# Reshaping a minibinder against a TetR-family regulator

An isoleucine on one of the target's helices, with glycines lying further along the same face, was the landmark of this binding site. The target was a putative TetR-family transcriptional regulator from Actinomycetes, possibly one domain of it, and the binder was a 94-residue miniprotein. All structures and binding effects described here were computed, and none was measured.

Target sequence: MNGRTYDNTRRAEQARLTRRRILDAARELIVARGPTSVTMREVAVHAAVSAETVQKTFRTKAALLKETYDVTLAGDDEPVPMVDRPEIQAILAATTPREKLARYATVARVLGDRTGPLVSKLLAGSRSGDPDLADFRETVNRERLIGVTGIVGHLADTGGLRAGLSPEQARDIVWALISPELYDLLITDRGWTPDQYEQWLARTLTDALTE

Starting binder: MSELRRLLERAKELLKELREERKKSGGRIWFSPRMIELMLELFEVLFKIRREMKKRGFSKESMEKFYNSYFYKFSARGDMDDVIREWEKFMRSV

Modelled complex:
């Protein structure tokens, strides 16, 4: 009886560590070779786990890609919702719409920095006709809309949206401006620094949404 | 049943479905495809509720209370039982 609770805690921690090894291996392989050529078996070899372990942990390549992206975006695999994290709470606590949007731009830049190498490969691969990559792209595009709707709703709640701008219009504007495609265009293709991207995004969001 | 009441009831239904889907996810913090669909539908319903409240002349304070209570909580909070209780309280106040 007493050893069972201790063993369950250790098993849960070991499973979390194994899951993280698989996700790190997947991220490394995708960044190195692109997502279309990466198989579950190759991930297993790179992670030093059995193929059965990878298959048991992630039923599909789409699920593996999604969680690889999610953990990369979060910066860790902790079970803390993004909204409860200090940087998101700092947006909510800011007193002016301009400051909220500046902090949001900082978050967008940090998330872009974390995910840039991975997302660049995933975007290139999503146009290959691979249905798992197409499903992944659609899922993350729709998921981004949830986060954007949350910040737009918060701005509307605190009186931050300019007159004549509907929340739906503001949502679509923010969704486009923080897209990983736009990050990739400015940083990767046009050679902007992350500071240049962040400053431009903060100003552009402020000009588009407020006053 | 009024359009506003119908929309309020629809939002409650969606919140209950989200609660059930979150239970299926085993406590993971990332959204399943089904949860994403439900969240997007819920936000569309919330925008419709906002428009109905404006048409009916709800005060600026009531509109701000609605957004502070629900867009923030839906995007930020993980405790669906608390969210549903708060929604039911809001429905009674409208």
């Amino acid at each position: 009886m007493n050893g069972r609770t201790y063993d369950n805690t250790r098993r849960a921690e070991q499973a979390r560590l194994t899951r993280r090894r698989i996700l790190d291996a997947a991220r490394e392989l995708i960044v190195a070779r692109g997502p279309t050529s990466v198989t579950m078996r190759e991930v297993a070899v790179h992670a030093a786990v059995s193929a059965e372990t990878v298959q048991k942990t992630f039923r599909t390549k789409a699920a593996l890609l999604k969680e690889t992206y999610d953990v990369t975006l979060a910066g860790d695999d902790e079970p803390v919702p993004m909204v409860d994290r200090p940087e998101i709470q700092a947006i909510l606590a800011a007193t002016t719409p301009r400051e909220k949007l500046a902090r949001y731009a900082t978050v967008a830049r940090v998330l872009g920095d974390r995910t840039g190498p991975l997302v660049s490969k995933l975007l290139a691969g999503s146009r290959s006709g691979d249905p798992d990559l197409a499903d992944f792209r659609e899922t993350v595009n729709r998921e981004r809309l949830i986060g954007v709707t949350g910040i737009v709703g918060h701005l509307a709640d605190t009186g931050g949206l300019r007159a004549g701008l509907s929340p739906e219009q503001a949502r679509d504007i923010v969704w486009a401006l923080i897209s990983p495609e736009l990050y990739d265009l400015l940083i990767t293709d046009r050679g902007w620094t992350p500071d240049q991207y962040e400053q431009w995004l903060a100003r552009t969001l402020t000009d588009a949404l407020t006053e | 049943m009024s359009e506003l009441r119908r929309l309020l009831e629809r939002a409650k239904e969606l919140l209950k479905e989200l609660r059930e889907e979150r239970k299926k996810s085993g406590g993971r913090i990332w959204f399943s495809p089904r949860m994403i669909e439900l969240m997007l539908e819920l936000f569309e319903v919330l925008f419709k509720i906002r428009r109905e409240m404006k048409k009916r002349g709800f005060s600026k304070e009531s509109m701000e209370k609605f957004y502070n209570s629900y867009f923030y909580k839906f995007s930020a909070r993980g405790d669906m039982d608390d969210v549903i209780r708060e929604w039911e309280k809001f429905m009674r106040s409208v």

That isoleucine was Ile146. The binder's second helix lay against it through Ile36, Met39, Leu40 and Phe43, with a loop on each side. In one loop, Ile29 and Trp30 met the target's Pro79, Asp70 and Val71. In the other, Tyr67, Phe71 and Tyr72 met its Asp157, Gly153 and Leu92.

Every swap below is in the binder. Each variant was built on, and compared with, the best design so far, called the template.

## 1. G27P+Y67S

With G27P+Y67S, predicted binding was stronger. Gly27, in a loop, had made no steady contact, whereas proline grazed the target's Pro79. Ser67 stayed against the target's Asp157, as tyrosine had, and the binder's Tyr70 gained packing and a hydrogen bond there. Proline may have stiffened the loop and serine may have made room for Tyr70, but their effects could not be separated. This variant became the template.

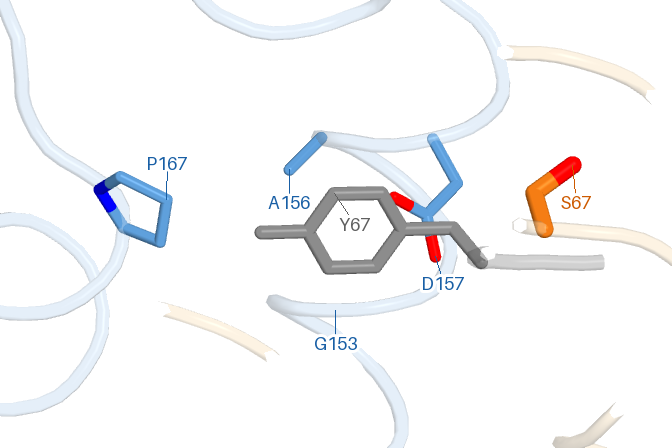
Y67S near the target's Gly153, Ala156 and Asp157, with the old side chain gray, the new one orange and target residues blue. In every panel, a dashed line is a polar contact in that particular model; some don't hold up in repeat predictions, and the text doesn't count them.

## 2. W30M+I36A+F71L

Predicted affinity increased with W30M+I36A+F71L. In the loop, Met30 kept tryptophan's contact with the target's Asp70 and traded Ala74 for Glu143. On the helix, Ala36 retained only the target's Arg142, giving up Glu143 and Ile146, while Leu71 lost phenylalanine's contact with Leu92. The binder's Phe31 picked up Ile146. Flexible methionine perhaps fitted better than a rigid ring, though these contacts did not clearly explain the gain. All three swaps were kept.

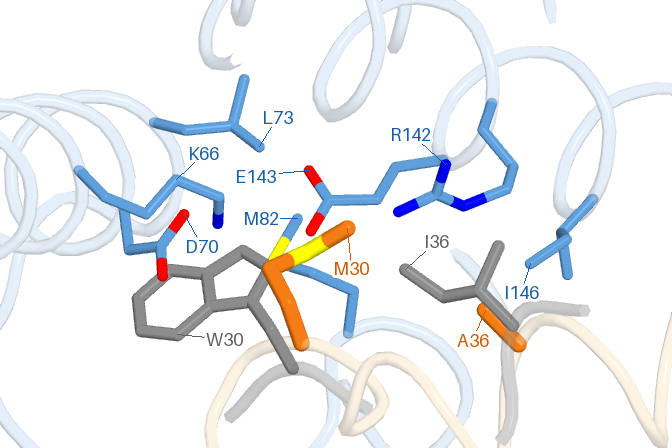
W30M and I36A with the target's Asp70, Arg142, Glu143 and Ile146.

## 3. E20D+F43S+F66Y+R77P

E20D+F43S+F66Y+R77P made predicted binding far weaker, and the binder could not be placed reliably. Glu20, in the first helix, had no lasting contact, and loop residues Phe66 and Arg77 had only brushed the target's Asp157 and Asp84. Phe43 had covered the target's Thr149 and Gly150, a reach serine could not match. That was a plausible cause, as was proline's restriction of the loop. The template stood.

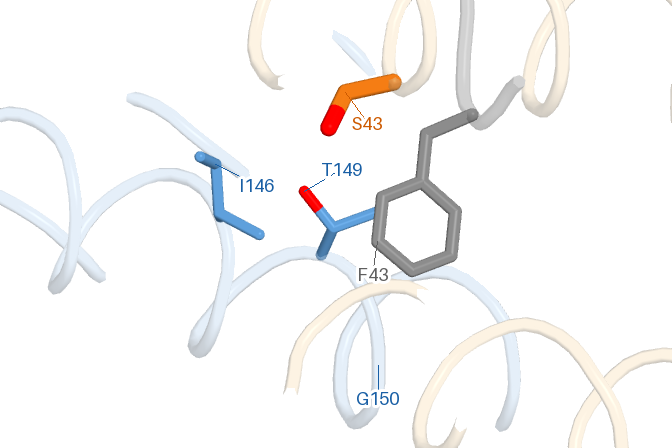
F43S beside the target's Ile146, Thr149 and Gly150.

## 4. I29V+F31Y+L40Y+A76M

Predicted affinity fell sharply with I29V+F31Y+L40Y+A76M, leaving no trustworthy model of the complex. Ile29 had nestled among the target's Asp70, Val71, Ala74 and Met82, with a backbone hydrogen bond to Met82. Phe31 and Leu40 had both rested on the target's Ile146, and Ala76 had skimmed Asp84. Two tyrosines may have crowded Ile146, but no single swap could be blamed. None was retained.

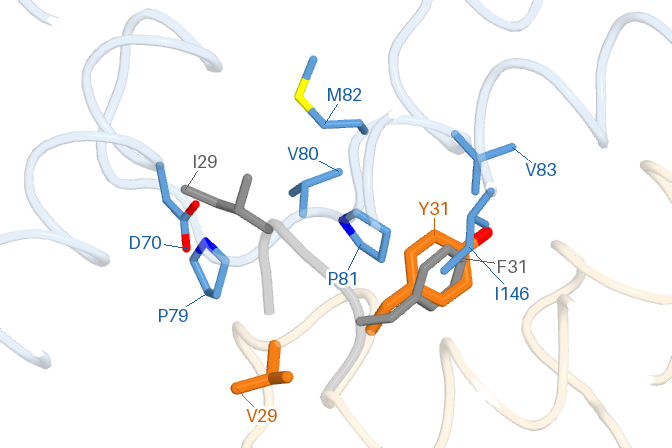
I29V and F31Y, laid onto the template's pose, near the target's Asp70, Met82 and Ile146.

## 5. P27G+M30W+S67Y

For P27G+M30W+S67Y, predicted binding was much weaker, with no dependable pose. The swaps restored three starting residues at positions that had touched the target's Pro79, Asp70, Glu143 and Asp157. Ala36 and Leu71 were now the only differences from the start, suggesting that those smaller side chains relied on the accompanying changes. The template was unchanged.

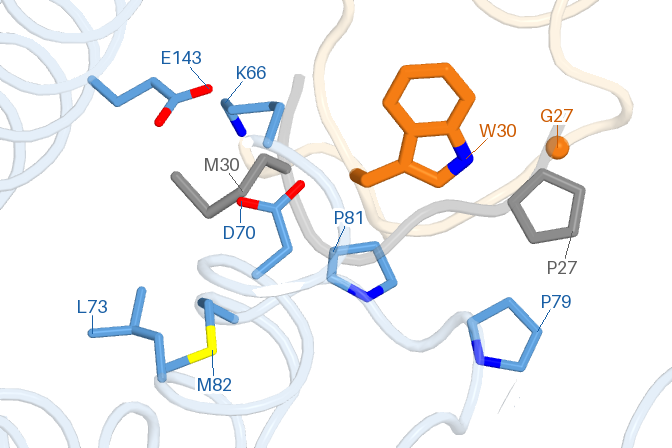
M30W and P27G, overlaid on the template's pose, with the target's Asp70, Pro79 and Glu143.

## 6. L40V+F43Y

L40V+F43Y greatly decreased predicted affinity, and the binder's position became uncertain. Leu40 had spanned the target's Arg142, Leu145 and Ile146, and Phe43 had sat one helical turn along. Valine is shorter than leucine and less comfortable in a helix, while tyrosine adds a hydroxyl that needs room and a partner. Either might have disturbed the fit, and both were discarded.

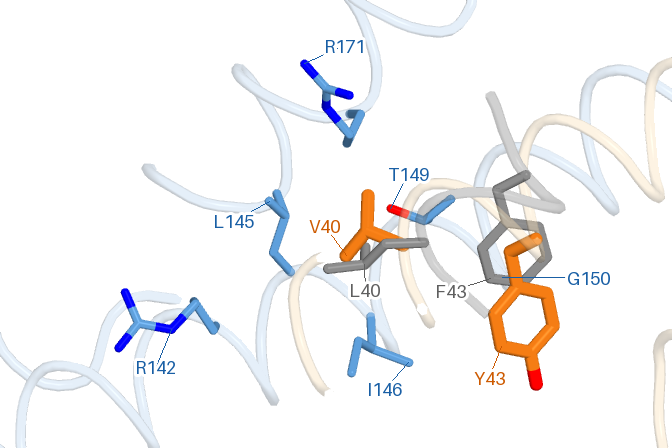
L40V and F43Y facing the target's Arg142, Leu145, Ile146, Thr149 and Gly150.

## 7. M39N+F43D+K48A+F58L

Predicted binding was weaker with M39N+F43D+K48A+F58L. Asn39 still touched the target's Ile146, but Asp43 held only Thr149 and lost Gly150. Positions 48 and 58 made no steady contact before or after. The binder shifted, pulling its Ile29 off the target's Asp70 and Val71 and bringing its Arg28 near the like-charged target residue Arg19. Two short polar side chains probably supported the helix poorly on this surface. The template remained.

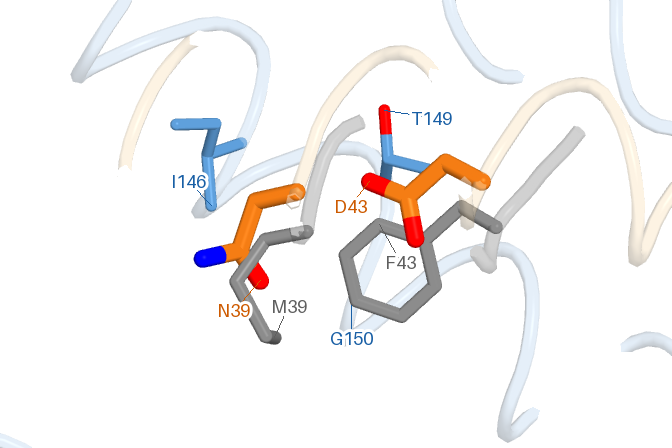
F43D and M39N against the target's Ile146, Thr149 and Gly150.

## 8. A36I+F43E+S67P+L71Y

A36I+F43E+S67P+L71Y increased predicted affinity. Ile36 recovered the target's Glu143 and Ile146. Glu43, one carbon longer than aspartate, reached both Ile146 and Thr149, so an aromatic ring was not essential there. Pro67 only grazed Asp157, but the binder's Asn68 settled onto the target's Gly153 and Ala156.

The largest change was at loop position 71. Leucine had made no steady contact, whereas tyrosine lay across the target's Val83, Ile146, Gly147 and Gly150. Glycines leave a helix's backbone exposed, offering a flat bed for a ring. This was an appealing explanation, although no variant isolated it. All four swaps entered the template.

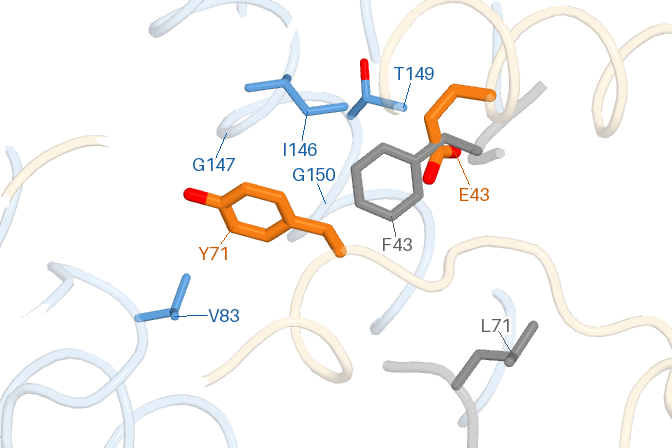
F43E and L71Y with the target's Val83, Ile146, Gly147, Thr149 and Gly150.

## 9. R28L+I36Q

R28L+I36Q left predicted binding about the same. Leu28, like arginine, merely skimmed the target loop from Pro79 to Pro81. Gln36 kept isoleucine's packing partners and added hydrogen bonds to the target's Arg142 and Glu143. Elsewhere, the binder's Met39 left Ile146 and its Glu44 lost a salt bridge to the target's Arg171. Gains and losses may have cancelled, and the template was kept.

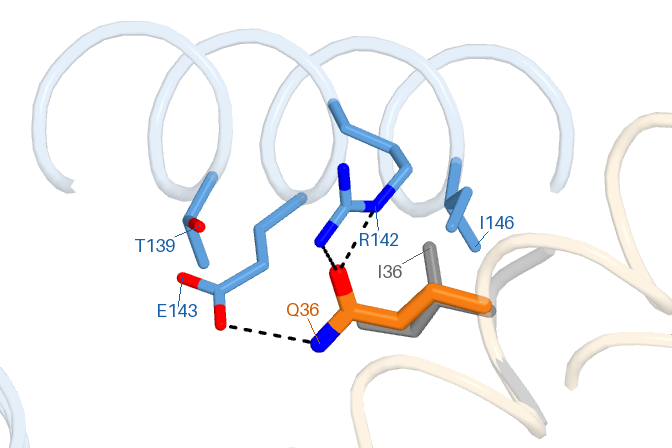
I36Q next to the target's Arg142, Glu143 and Ile146.

## 10. M30W+F47N+R50V

Predicted affinity dropped steeply for M30W+F47N+R50V, and no convincing pose emerged. Met30 had lain against the target's Asp70 and Glu143. On the second helix, Phe47 had covered the target's Pro167 and Glu168, and Arg50 had brushed Pro167. Shortening both may have unseated that end of the helix. Tryptophan at 30 was also suspect, though the starting design had accommodated it. These swaps were dropped.

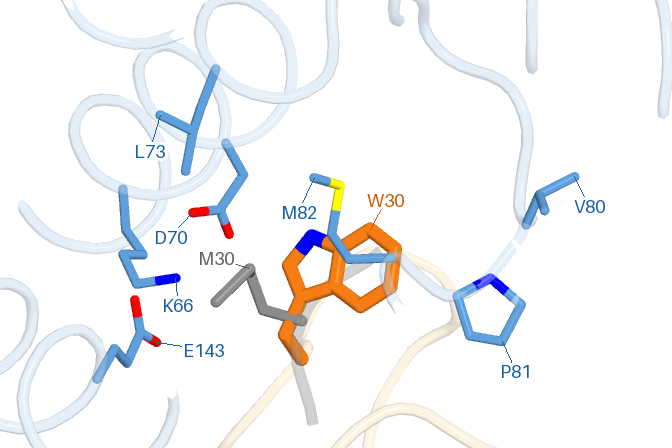
M30W near the target's Asp70, Leu73 and Glu143.

## 11. P27Y+M39P+E43R+F47L

With P27Y+M39P+E43R+F47L, predicted binding was far weaker and the arrangement of the chains was unresolved. Pro27 had only skirted the target's Pro79, but Met39, Glu43 and Phe47 had formed a stripe running from its Ile146 to Glu168. Proline lacks the backbone NH needed within a helix, making Pro39 a likely culprit. Charge reversal at 43 and loss of the ring at 47 may have added to the damage. The template stayed.

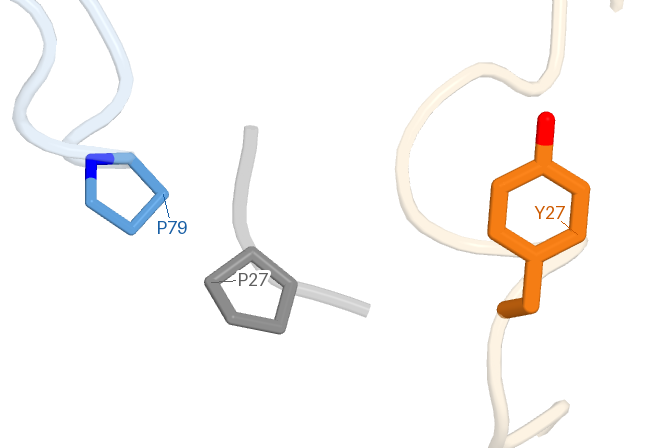
P27Y, placed on the template's pose, beside the target's Pro79.

## 12. R28K+I29M+M30K

R28K+I29M+M30K caused a large decrease in predicted affinity. Lys28 made the same glancing contacts as arginine. Met29 kept the backbone hydrogen bond to the target's Met82 but exchanged packing on that residue for Asp77. Lys30 formed a salt bridge with the target's Glu143, while the binder's Arg51 lost its bridge to Glu168, and Ile36 and Phe47 each lost a packing partner. These modest changes did not explain so large a drop. The variant was set aside.

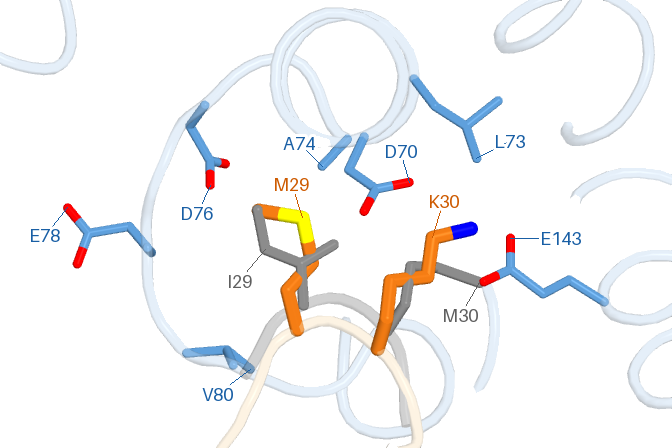
I29M and M30K among the target's Asp70, Ala74 and Glu143.

## 13. I29F+F31N+R50H+Y72M

Predicted binding was essentially unchanged by I29F+F31N+R50H+Y72M. Phe29 gave up isoleucine's contacts, including the backbone bond, for the target's Pro81. Asn31 left Val83 and only grazed Lys66 and Asp70, while His50 lost a faint contact with Pro167. Met72 kept tyrosine's hold on the target's Val83, Leu92 and Gly150, trading Ile88 and His154 for Ile151, so this greasy patch apparently accepted either side chain. New contacts from the binder's Pro27 and Arg28 may have offset the losses. The template was not replaced.

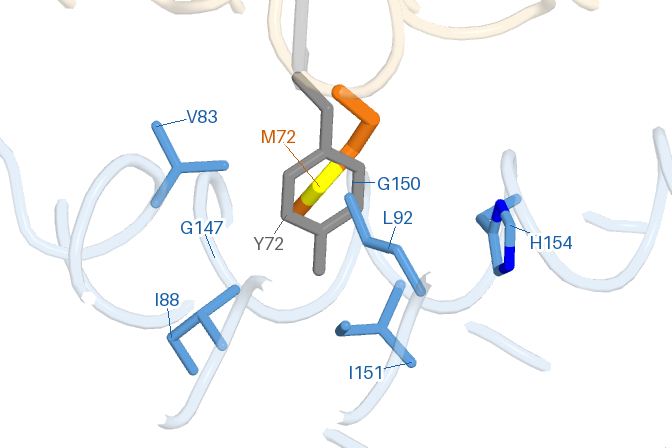
Y72M with the target's Val83, Ile88, Leu92, Gly150 and Ile151.

## 14. S69Y+S75F

S69Y+S75F weakened predicted binding severely. Tyr69 left serine's place on the target's Gly153 for His154 and Asp157, making a backbone hydrogen bond to the latter. Phe75 lost serine's hydrogen bond to the target's Asp84 and found no steady partner. The binder's Tyr71 also came away from Val83, Gly147 and Gly150, suggesting that one or both new rings had distorted the loop. Neither was kept.

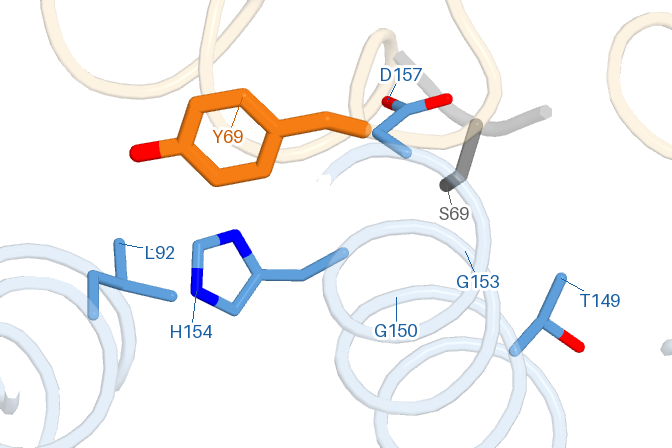
S69Y near the target's Gly153, His154 and Asp157.

## 15. R51A+S69E

Predicted binding was stronger with R51A+S69E. Ala51, on the second helix, gave up a salt bridge to the target's Glu168, though the binder's Arg50 paired with that residue in the resulting model. Glu69 kept serine's contact with the target's Gly153, added Gly150 and His154, and made a backbone hydrogen bond to Asp157. Tyr69 had made that bond too, so the advantage may have lain in a slender side chain that left Tyr71 seated, although neither swap was tested alone. This variant became the template.

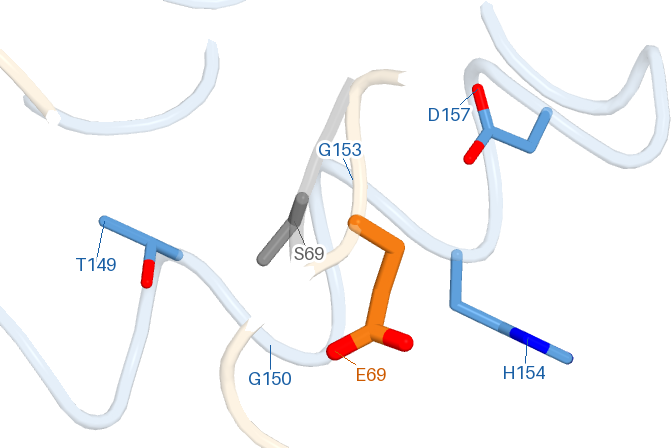
S69E along the target's Gly150, Gly153, His154 and Asp157.

## What this target wants from a binder

Variant 15 was the best design overall, with a confidently modelled interface and much stronger predicted binding than the start. It carried G27P+W30M+F43E+R51A+Y67P+S69E+F71Y.

Final binder: MSELRRLLERAKELLKELREERKKSGPRIMFSPRMIELMLELEEVLFKIRAEMKKRGFSKESMEKFPNEYYYKFSARGDMDDVIREWEKFMRSV

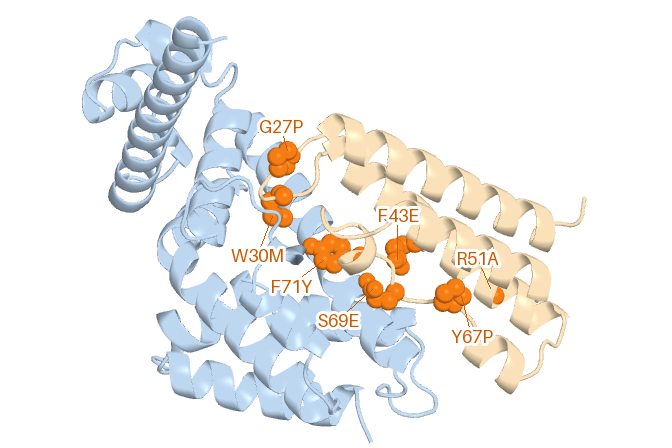
The final complex, with the target pale blue, the binder pale orange and side chains that differ from the start as orange spheres.

Because swaps came in groups, the preferences at single positions remained inferences. The predictions favored an unbroken helix over the target's Ile146, with Met39, Leu40 and either isoleucine or glutamine at 36. Position 43 took phenylalanine or glutamate near the target's Thr149, and Phe47 with Arg50 held the edge at Pro167 and Glu168.

In the binder's later loop, they favored Tyr71 across the target's glycine-rich face and a sizeable hydrophobic residue at 72 against Val83 and Leu92. Asn68 and Glu69 supplied hydrogen bonds to the target's Asp157, and a small, polar Ser75 supplied one to Asp84. In the earlier loop, Pro27, Ile29 and Met30 were the preferred set, though that loop could rearrange without predicted loss.

The predictions argued against proline within the contacting helix, smaller side chains at 39 or 47, replacing Leu40, and paired rings at 69 and 75. Serine, aspartate, tyrosine and arginine at 43 appeared only in variants predicted to bind more weakly. A new salt bridge or hydrogen bond did not by itself ensure a predicted gain, particularly when packing slipped elsewhere.